# Design review of a minibinder against a peptidase M20 dimerisation domain-containing protein

The target is a peptidase M20 dimerisation domain-containing protein from leotiomyceta, possibly one domain of it.

Target sequence: MAPKTDKTEVIELLKTLMNIESTSEQELEIGEYLAKYIQGRGFTAERIAIAPGSTRHNVYAYLGQERKAKLLVTAHMDTVPPHIPFSIDGDVIRGRGACDDLGPMVAQIFAVEELRAEGKLKDGDVSYLWVVGEEKGGPGMIAANDMGLTWEAGLFAEPTEMKIAKGHKGNLVFEIVAHGKAW

Starting binder sequence: MDKKELEKEIEEALKKINKKYKKKISEEVREILIKLLTKYGMRLGFFYSDDPDDDDDFVFIRIFNQ

Computed backbone of the complex, before any changes:
């Protein structure tokens, strides 16, 4: 069995996400794409509106029948303006969101998919939460606090350092931080 | 960073959690975290650019898995 995901597949998802304009407050299209994408991977995807009647919503995705999971895998969907589309030159990917936060999000997705293909994850082990508005006031994270769910731990995508933070309602939160060059 | 170094950093980070927060994650979640963080770190190195010429609005990401 070949448990590793093809690099081409990884690059193509990142390209697709980066080419959907997702500046803060314009997250509907990328959220809908991600929900459909992850449903195609066998997850149930829920849209969590930031307020009653709002069209802005987080995406929460889980496997099996239960909404809860042991580990939350989370990243934000929004990017800072202006929108800059995907480009690649050799090994270098450029564009808005390549670092913060779509690249790390894609890395999380394929890390999970590789473990699933290896038979190392089961229903209830992980869920995803992709949030809106992180770069502008964090309304997605505020709405997520009201879901009535707890996770034993959370893994947040961040482009800076590996850090560990206390999460919602006493949950442990883990951040993976890579030392990229941002100068 | 090679796989062994990354795994060591993950183990050290998990030890700091046990000291700082006094809450311990279950052994099952700890195993999931180690596997996932190792895979994620390997994938993250693929996406990060090391191009130093870009300004803050055009961060380039490339981190090579050693």
């Amino acid at each position: 069995m070949a448990p590793k995901t093809d690099k081409t597949e990884v690059i193509e998802l990142l390209k697709t996400l980066m080419n959907i304009e997702s500046t803060s407050e314009q997250e509907l299209e990328i959220g809908e794409y991600l929900a459909k994408y992850i449903q195609g991977r066998g997850f149930t995807a829920e849209r969590i509106a930031i307020a009653p009647g709002s069209t802005r919503h987080n995406v929460y995705a889980y496997l099996g029948q239960e909404r809860k999971a042991k580990l939350l895998v989370t990243a934000h969907m929004d990017t800072v303006p202006p929108h800059i589309p995907f480009s690649i030159d050799g090994d270098v990917i450029r564009g808005r969101g390549a670092c913060d936060d779509l690249g790390p999000m894609v890395a999380q997705i394929f890390a999970v998919e590789e473990l699933r293909a290896e038979g190392k994850l089961k229903d209830g082990d992980v869920s995803y939460l992709w949030v809106v508005g992180e770069e502008k006031g964090g309304p997605g994270m505020i709405a997520a606090n009201d879901m009535g769910l707890t996770w034993e731990a959370g893994l947040f995508a961040e482009p800076t350092e590996m850090k560990i933070a206390k999460g919602h309602k006493g949950n442990l939160v883990f951040e993976i931080v890579a030392h990229g060059k941002a100068w | 960073m090679d796989k062994k170094e990354l795994e060591k950093e993950i183990e050290e980070a998990l030890k700091k959690i046990n000291k700082k927060y006094k809450k311990k994650i279950s052994e099952e979640v700890r195993e999931i975290l180690i596997k996932l963080l190792t895979k994620y770190g390997m994938r993250l190195g693929f996406f990060y650019s090391d191009d130093p010429d870009d300004d803050d609005d055009f961060v380039f990401i490339r981190i090579f898995n050693q």

All structures and binding changes here are computed predictions, not measurements.

1. S26T with L36A — predicted call: worse. In the starting design, loop residue S26 hydrogen-bonds to target E152, and L36 in the binder's second helix lies against target A111, V112, L115 and L155. The variant cannot be placed reliably on the target. Alanine probably leaves that hydrophobic patch underfilled, though threonine may also disturb the loop. The starting design remains the current lead.

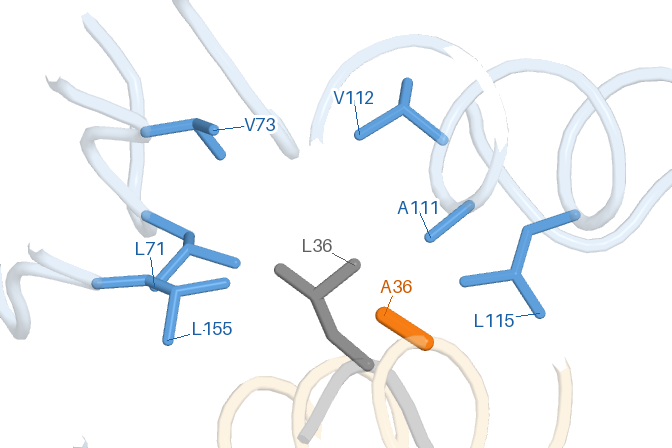
L36A near target A111, V112, L115 and L155, with the old side chain gray, the new one orange and target residues blue. In every panel, a dashed line is a polar contact in that particular model; the description keeps to bonds found in a majority of the models.

2. The R43F, D57I variant is expected to bind more tightly than the current lead. In the second helix, F43 gives up arginine's salt bridge to target E114 but adds P3, V10, F110 and A111 to the target surface it covers, a largely nonpolar site suited to a ring. In the second strand, D57 only grazes target R96, whereas I57 forms a backbone hydrogen bond with target A178 as the binder repositions. Isoleucine's preference for strands may help. Both replacements are carried forward.

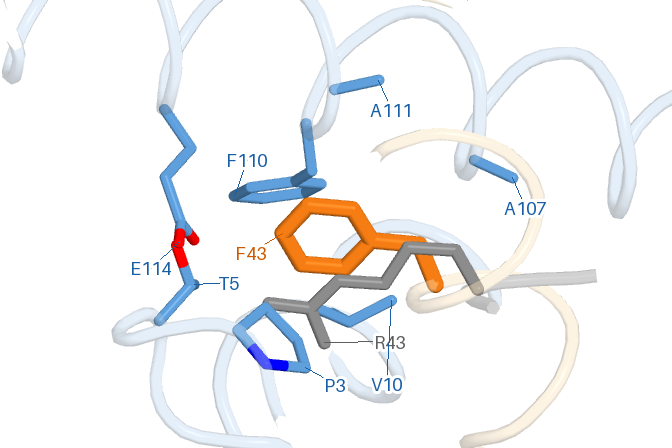
R43F among target P3, T5, V10, A107, F110, A111 and E114.

3. Computationally, the binder carrying D50K, I61L and I63L binds less favorably than the current lead. Lysine in the first strand forfeits the salt bridge from D50 to target R94. In the second strand, I61 and I63 pair with the backbone of target F174 and L172, but the leucines end up displaced, only brushing other parts of the target. Charge reversal and weaker strand preference are both plausible causes. None is kept.

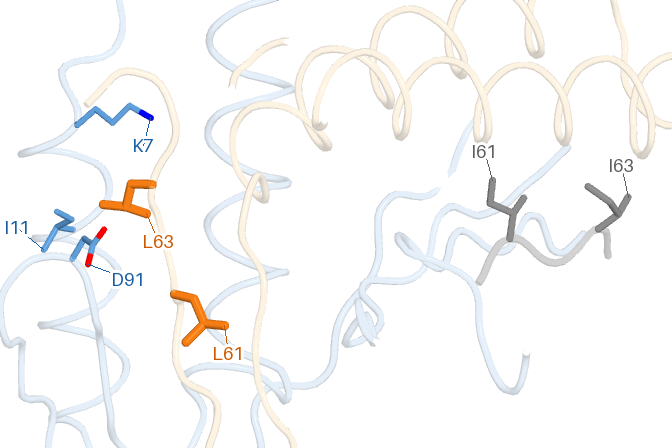
I61L and I63L near target K7, I11 and D91, with the old binder superposed on the new pose.

4. K16L, Y21W and E28V — predicted call: much worse. In the first helix, K16 has no consistent partner and Y21 rests against target L172 and F174. In the second, E28 makes salt bridges to target K70 and K122. No dependable binding arrangement emerges for the variant. Valine cannot make those bridges and tryptophan may crowd its site, but the effects cannot be separated. The current lead stands.

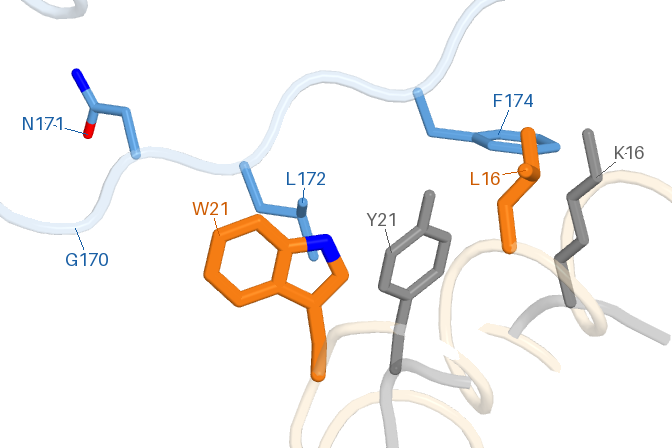
Y21W and K16L near target G170, N171, L172 and F174, with the variant superposed on the earlier pose.

5. The D50Y, R62Y variant should, by prediction, bind more tightly than the current lead. Y50 trades the salt bridge to target R94 for backbone hydrogen bonds with target I93 and G95, while touching R94, A182 and W183. Y62, in the second strand, retains the backbone bond to target G154 and contact with F156, and now reaches M162, A165 and G170 through L172, losing V173. Both rings seem to supply broad packing beside paired strands. The pair joins the current lead.

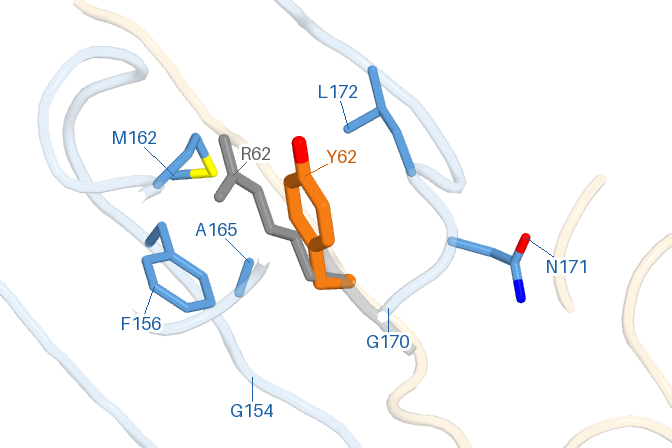
R62Y among target G154, F156, M162, A165, G170, N171 and L172.

6. Computationally, the binder carrying F43Y and D55E binds less well than the current lead. The added hydroxyl at 43 hydrogen-bonds to target T5, but the ring loses target P3. Loop residue D55 lightly touches target C99 and G180, while E55 finds no regular partner. The new bond may not repay the cost of putting a polar group in a mostly nonpolar site, although E55 could also be responsible. Neither is kept.

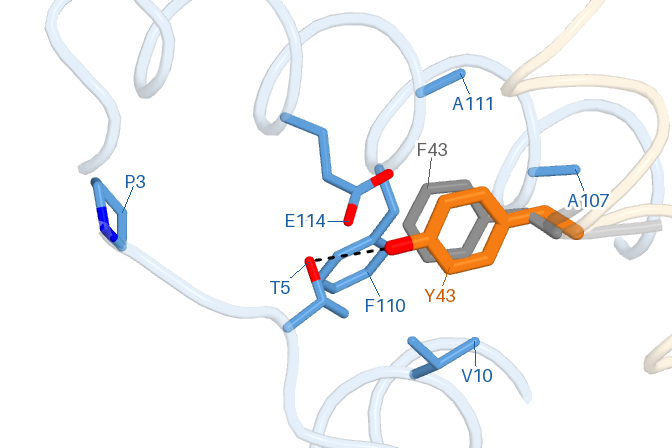
F43Y among target P3, T5, V10, A107, F110, A111 and E114.

7. V29S, V59I and I63L — predicted call: better. In the second helix, S29 loses valine's contact with target K70 but gains a hydrogen bond to target E152, a natural partner for a hydroxyl. I59 preserves backbone pairing and contact with target I176, and L63 preserves pairing with target N171 and contact with V173. The serine bond is the clearest local change, though its contribution is not isolated. I63L also appears in trial 3, so its company evidently matters. All three are carried forward.

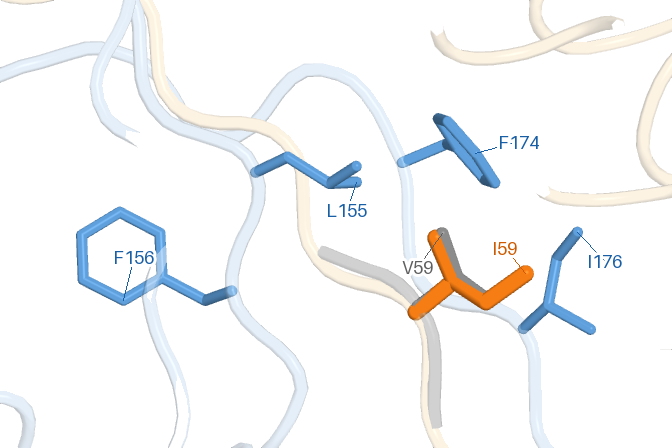
V59I beside target L155, F156, F174 and I176.

8. The E9D, L37H variant is predicted to bind much less tightly than the current lead. In the first helix, the shorter D9 exchanges contact with target I176 for a hydrogen bond to target H179. In the second, L37 lies against target F174, whereas H37 only skims target L155. The binder moves, and its M1 loses backbone pairing with target H179. Histidine is probably too polar for this hydrophobic site. Both are dropped.

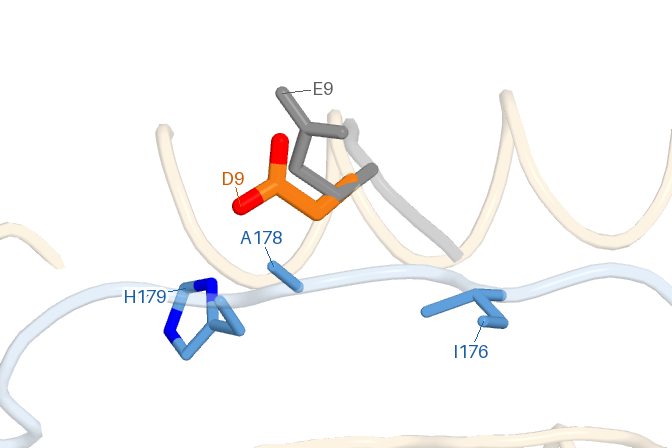
E9D near target I176, A178 and H179.

9. Computationally, the binder carrying D51L, D53K and F58R binds less favorably than the current lead. Loop residues D51 and D53 both lose salt bridges to target R96, and L51 also loses the hydrogen bond to the backbone of target G97. In the second strand, R58 gains a salt bridge to target E175 but gives up phenylalanine's contact with target P159. The gain apparently cannot offset stripping the acids from around R96. None is kept.

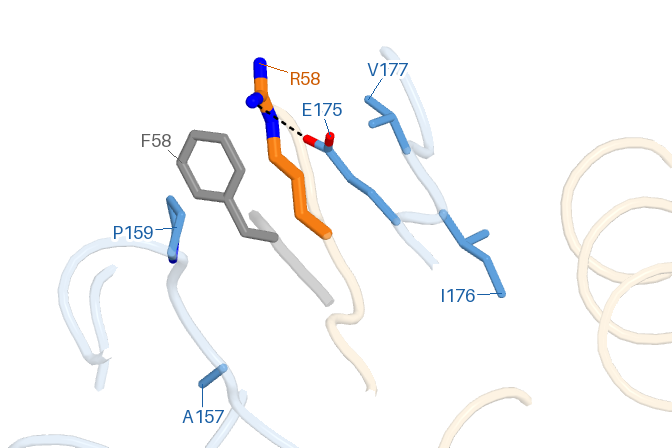
F58R near target A157, P159, E175, I176 and V177.

10. K20R with L33M — predicted call: much worse. In the first helix, K20 has no lasting contact, while R20 hydrogen-bonds to the backbone of target V173. In the second, M33 extends beyond leucine's partner, target L71, to A153 and L155. Elsewhere, binder L37 loses target F174 and binder M1 loses its pairing with target H179. The longer side chains may gain local contacts by unsettling their surroundings. The current lead stands.

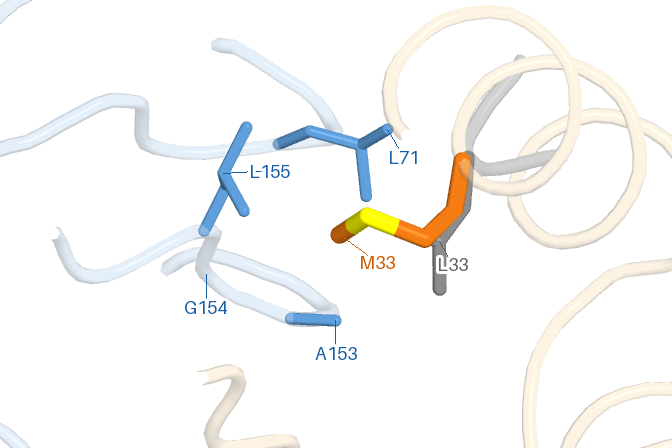
L33M beside target L71, A153, G154 and L155.

11. The Y21F, I32L, L33M variant is expected to bind less tightly than the current lead. F21 keeps target V173 and adds A153. L32, in the second helix, retains isoleucine's partners, target L71 and D125, and M33 again reaches toward target L155. The same M1 and L37 contacts disappear as in trial 10, which casts suspicion on the shared methionine without proving it responsible. All three are dropped.

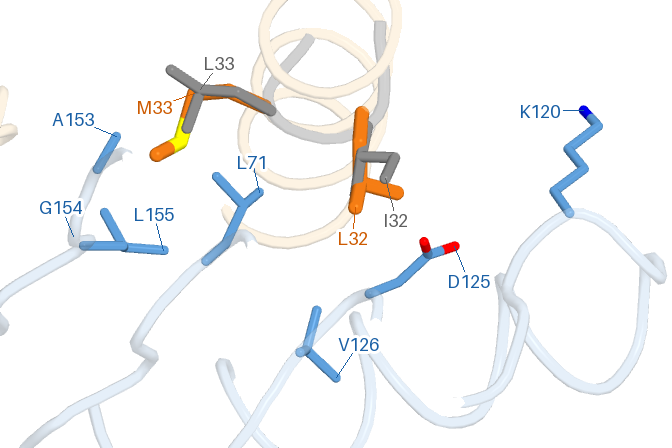
I32L and L33M near target L71, D125, A153, G154 and L155.

12. Computationally, the binder carrying I32R and D51H binds far less favorably than the current lead. I32 normally sits against target L71 and D125, while D51 engages target R96, G97 and C99. The variant's placement is too uncertain to read new contacts. Arginine may fit poorly beside the target's leucine despite the nearby acid, and histidine lacks the negative charge that complements R96. Neither is kept.

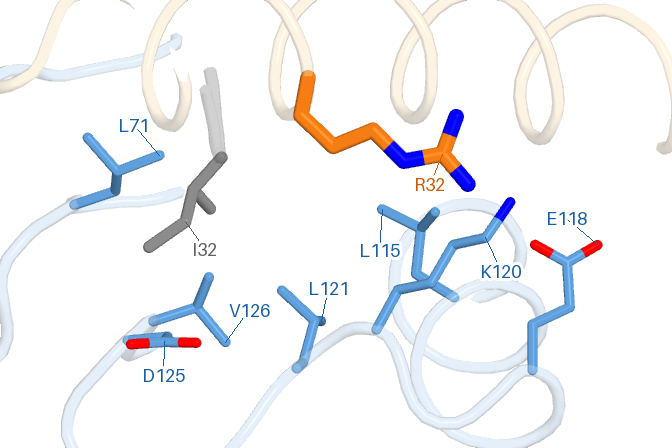
I32R near target L71, L115, L121 and D125, with the variant superposed on the earlier pose.

13. L33M, L44Q and I61A — predicted call: much worse. M33 adds target A153, but Q44, in the second helix, loses leucine's contacts with target P104 and A107. A61 loses backbone pairing with target V173 and F174 and keeps only glancing contacts as the binder slides. Removing hydrophobic support from helix and strand together probably loosens the fit. The current lead is unchanged.

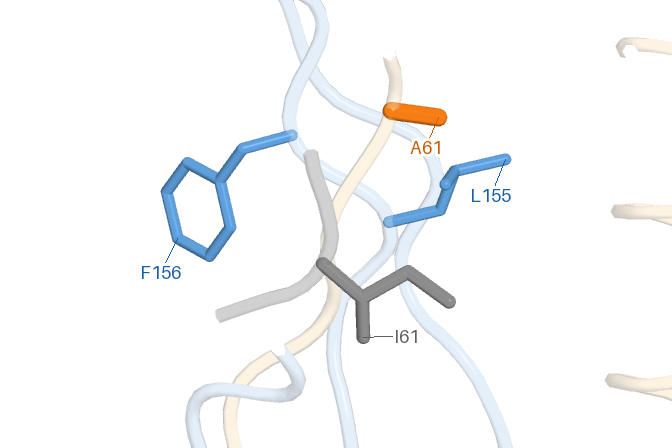
I61A near target L155 and F156, with the old binder superposed on the new pose.

14. The K20R, D56P variant should, by prediction, bind less tightly than the current lead. This time neither residue at 20 holds a target contact. In the second strand, D56 touches target V177 and hydrogen-bonds to H179, whereas P56 merely rests against H179. Neighboring binder D55 also loses its backbone bond to target G180. Proline, rigid and lacking an amide hydrogen, plausibly distorts the start of the strand. Both are dropped.

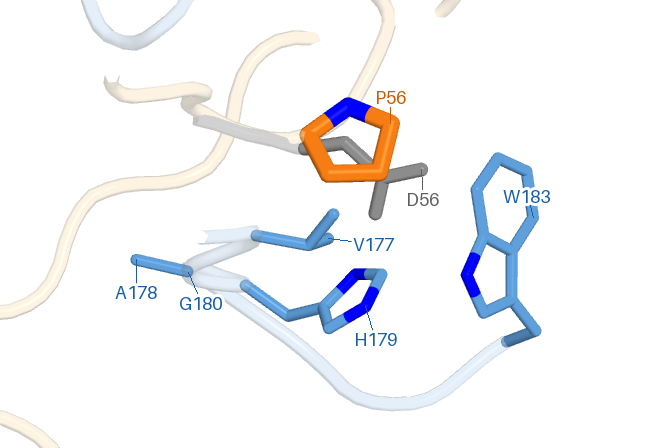
D56P near target V177, A178, H179, G180 and W183.

15. Computationally, the binder carrying I17L and Y21F binds less well than the current lead. Both first-helix residues gain contact with target F174: I17 has no regular partner beforehand, and position 21 also keeps target V173. However, binder M1 loses its pairing with target H179, and binder F64 loses target I164. The local contacts do not explain the decline, though these distant losses may contribute. Neither is kept.

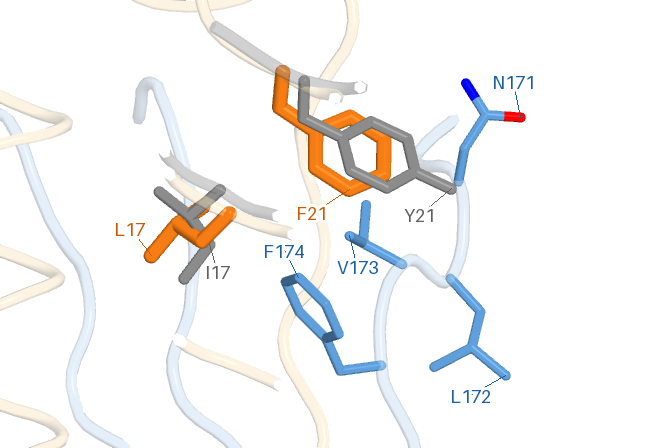
Y21F and I17L near target N171, L172, V173 and F174.

16. I32L with D53K — predicted call: worse. L32 keeps target L71 and D125 and adds L121. K53 loses the salt bridge to target R96 and gains no stable substitute. As in trial 9, a positive charge seems ill suited to this loop position, although I32L may share the cost. The current lead stands.

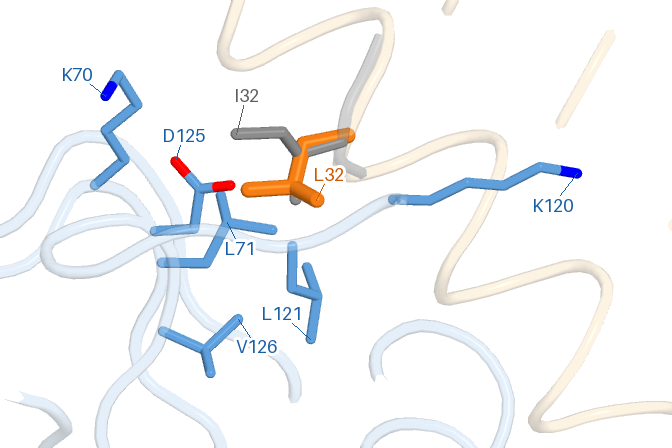
I32L near target K70, L71, L121 and D125.

17. The I32L, I61A variant is predicted to bind less tightly than the current lead. L32 again adds target L121. A61 still touches target F174 but loses V173 and the backbone bonds to both. That pairing also disappears in trial 13, suggesting that a larger, branched side chain helps hold the strand in place. Both are dropped.

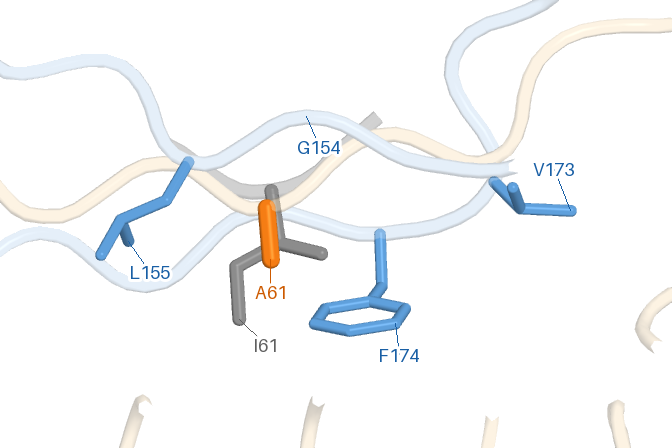
I61A near target G154, L155, V173 and F174.

18. Computationally, the binder carrying Y50D and L63R binds far less favorably than the current lead. Restoring aspartate at 50 removes the backbone bonds to target I93 and G95 without recovering the earlier R94 salt bridge. R63 loses leucine's pairing with target N171 and contact with V173, and only grazes F174. The binder settles differently, perhaps because both strands lose support at once. Neither is kept.

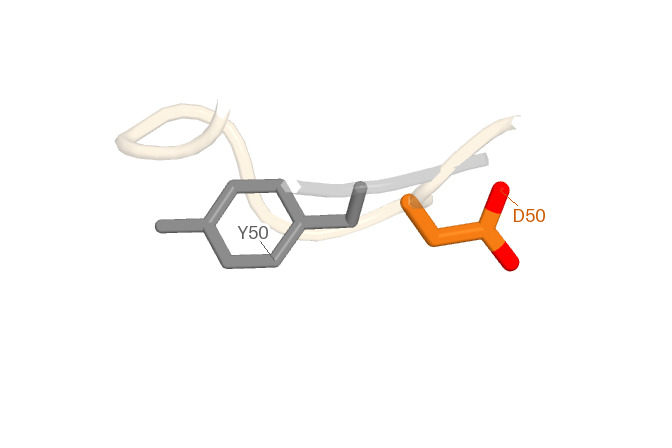
Y50D, with the old binder superposed on the new pose and no target residue close enough to draw.

The best design is the one from trial 7, carrying V29S, R43F, D50Y, D57I, V59I, R62Y and I63L. Its modelled interface is confident, and its predicted binding is far better than the starting design's.

Final binder sequence: MDKKELEKEIEEALKKINKKYKKKISEESREILIKLLTKYGMFLGFFYSYDPDDDDIFIFIYLFNQ

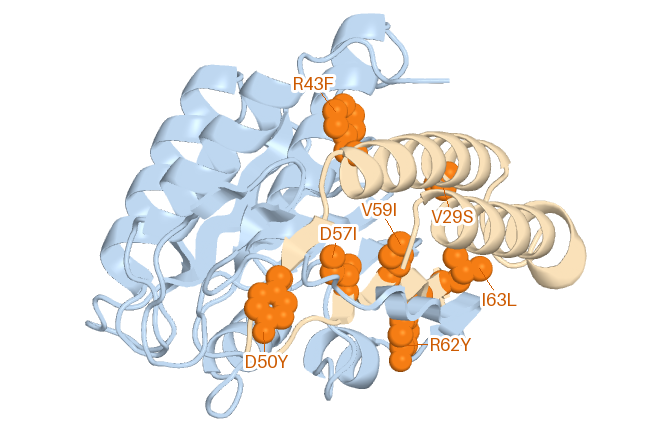
The final complex, with the target pale blue, the binder pale orange and side chains that differ from the start as orange spheres.

Against this target, the predictions favor a binder that combines backbone pairing with a well-fitted hydrophobic helix. Every trial changes several residues, so individual preferences are inferences.

Binder residues 48 to 50 pair with target D91, I93, G95 and K181, and residues 57 to 64 with target E152 to F156 and N171 to A178. The favored side chains are tyrosine at 50 and 62, isoleucine at 57, 59 and 61, and an aliphatic residue at 63. The second helix needs nonpolar bulk at I32, L33, L36, L37, F43 and L44, facing target L71, P104, A107, F110, A111, L115 and F174.

Polar residues are favored where they have matching partners: binder S26 and S29 with target E152, E28 with target K70 and K122, D51 and D53 with target R96, and D56 with target H179.

The predictions argue against alanine at 36 or 61, proline at 56, polar replacements at 32, 37 or 44, and removal of the acids facing target R96. They also give no support to the conservative L33M, I32L or Y21F, whose extra local contacts repeatedly come with losses elsewhere in the interface.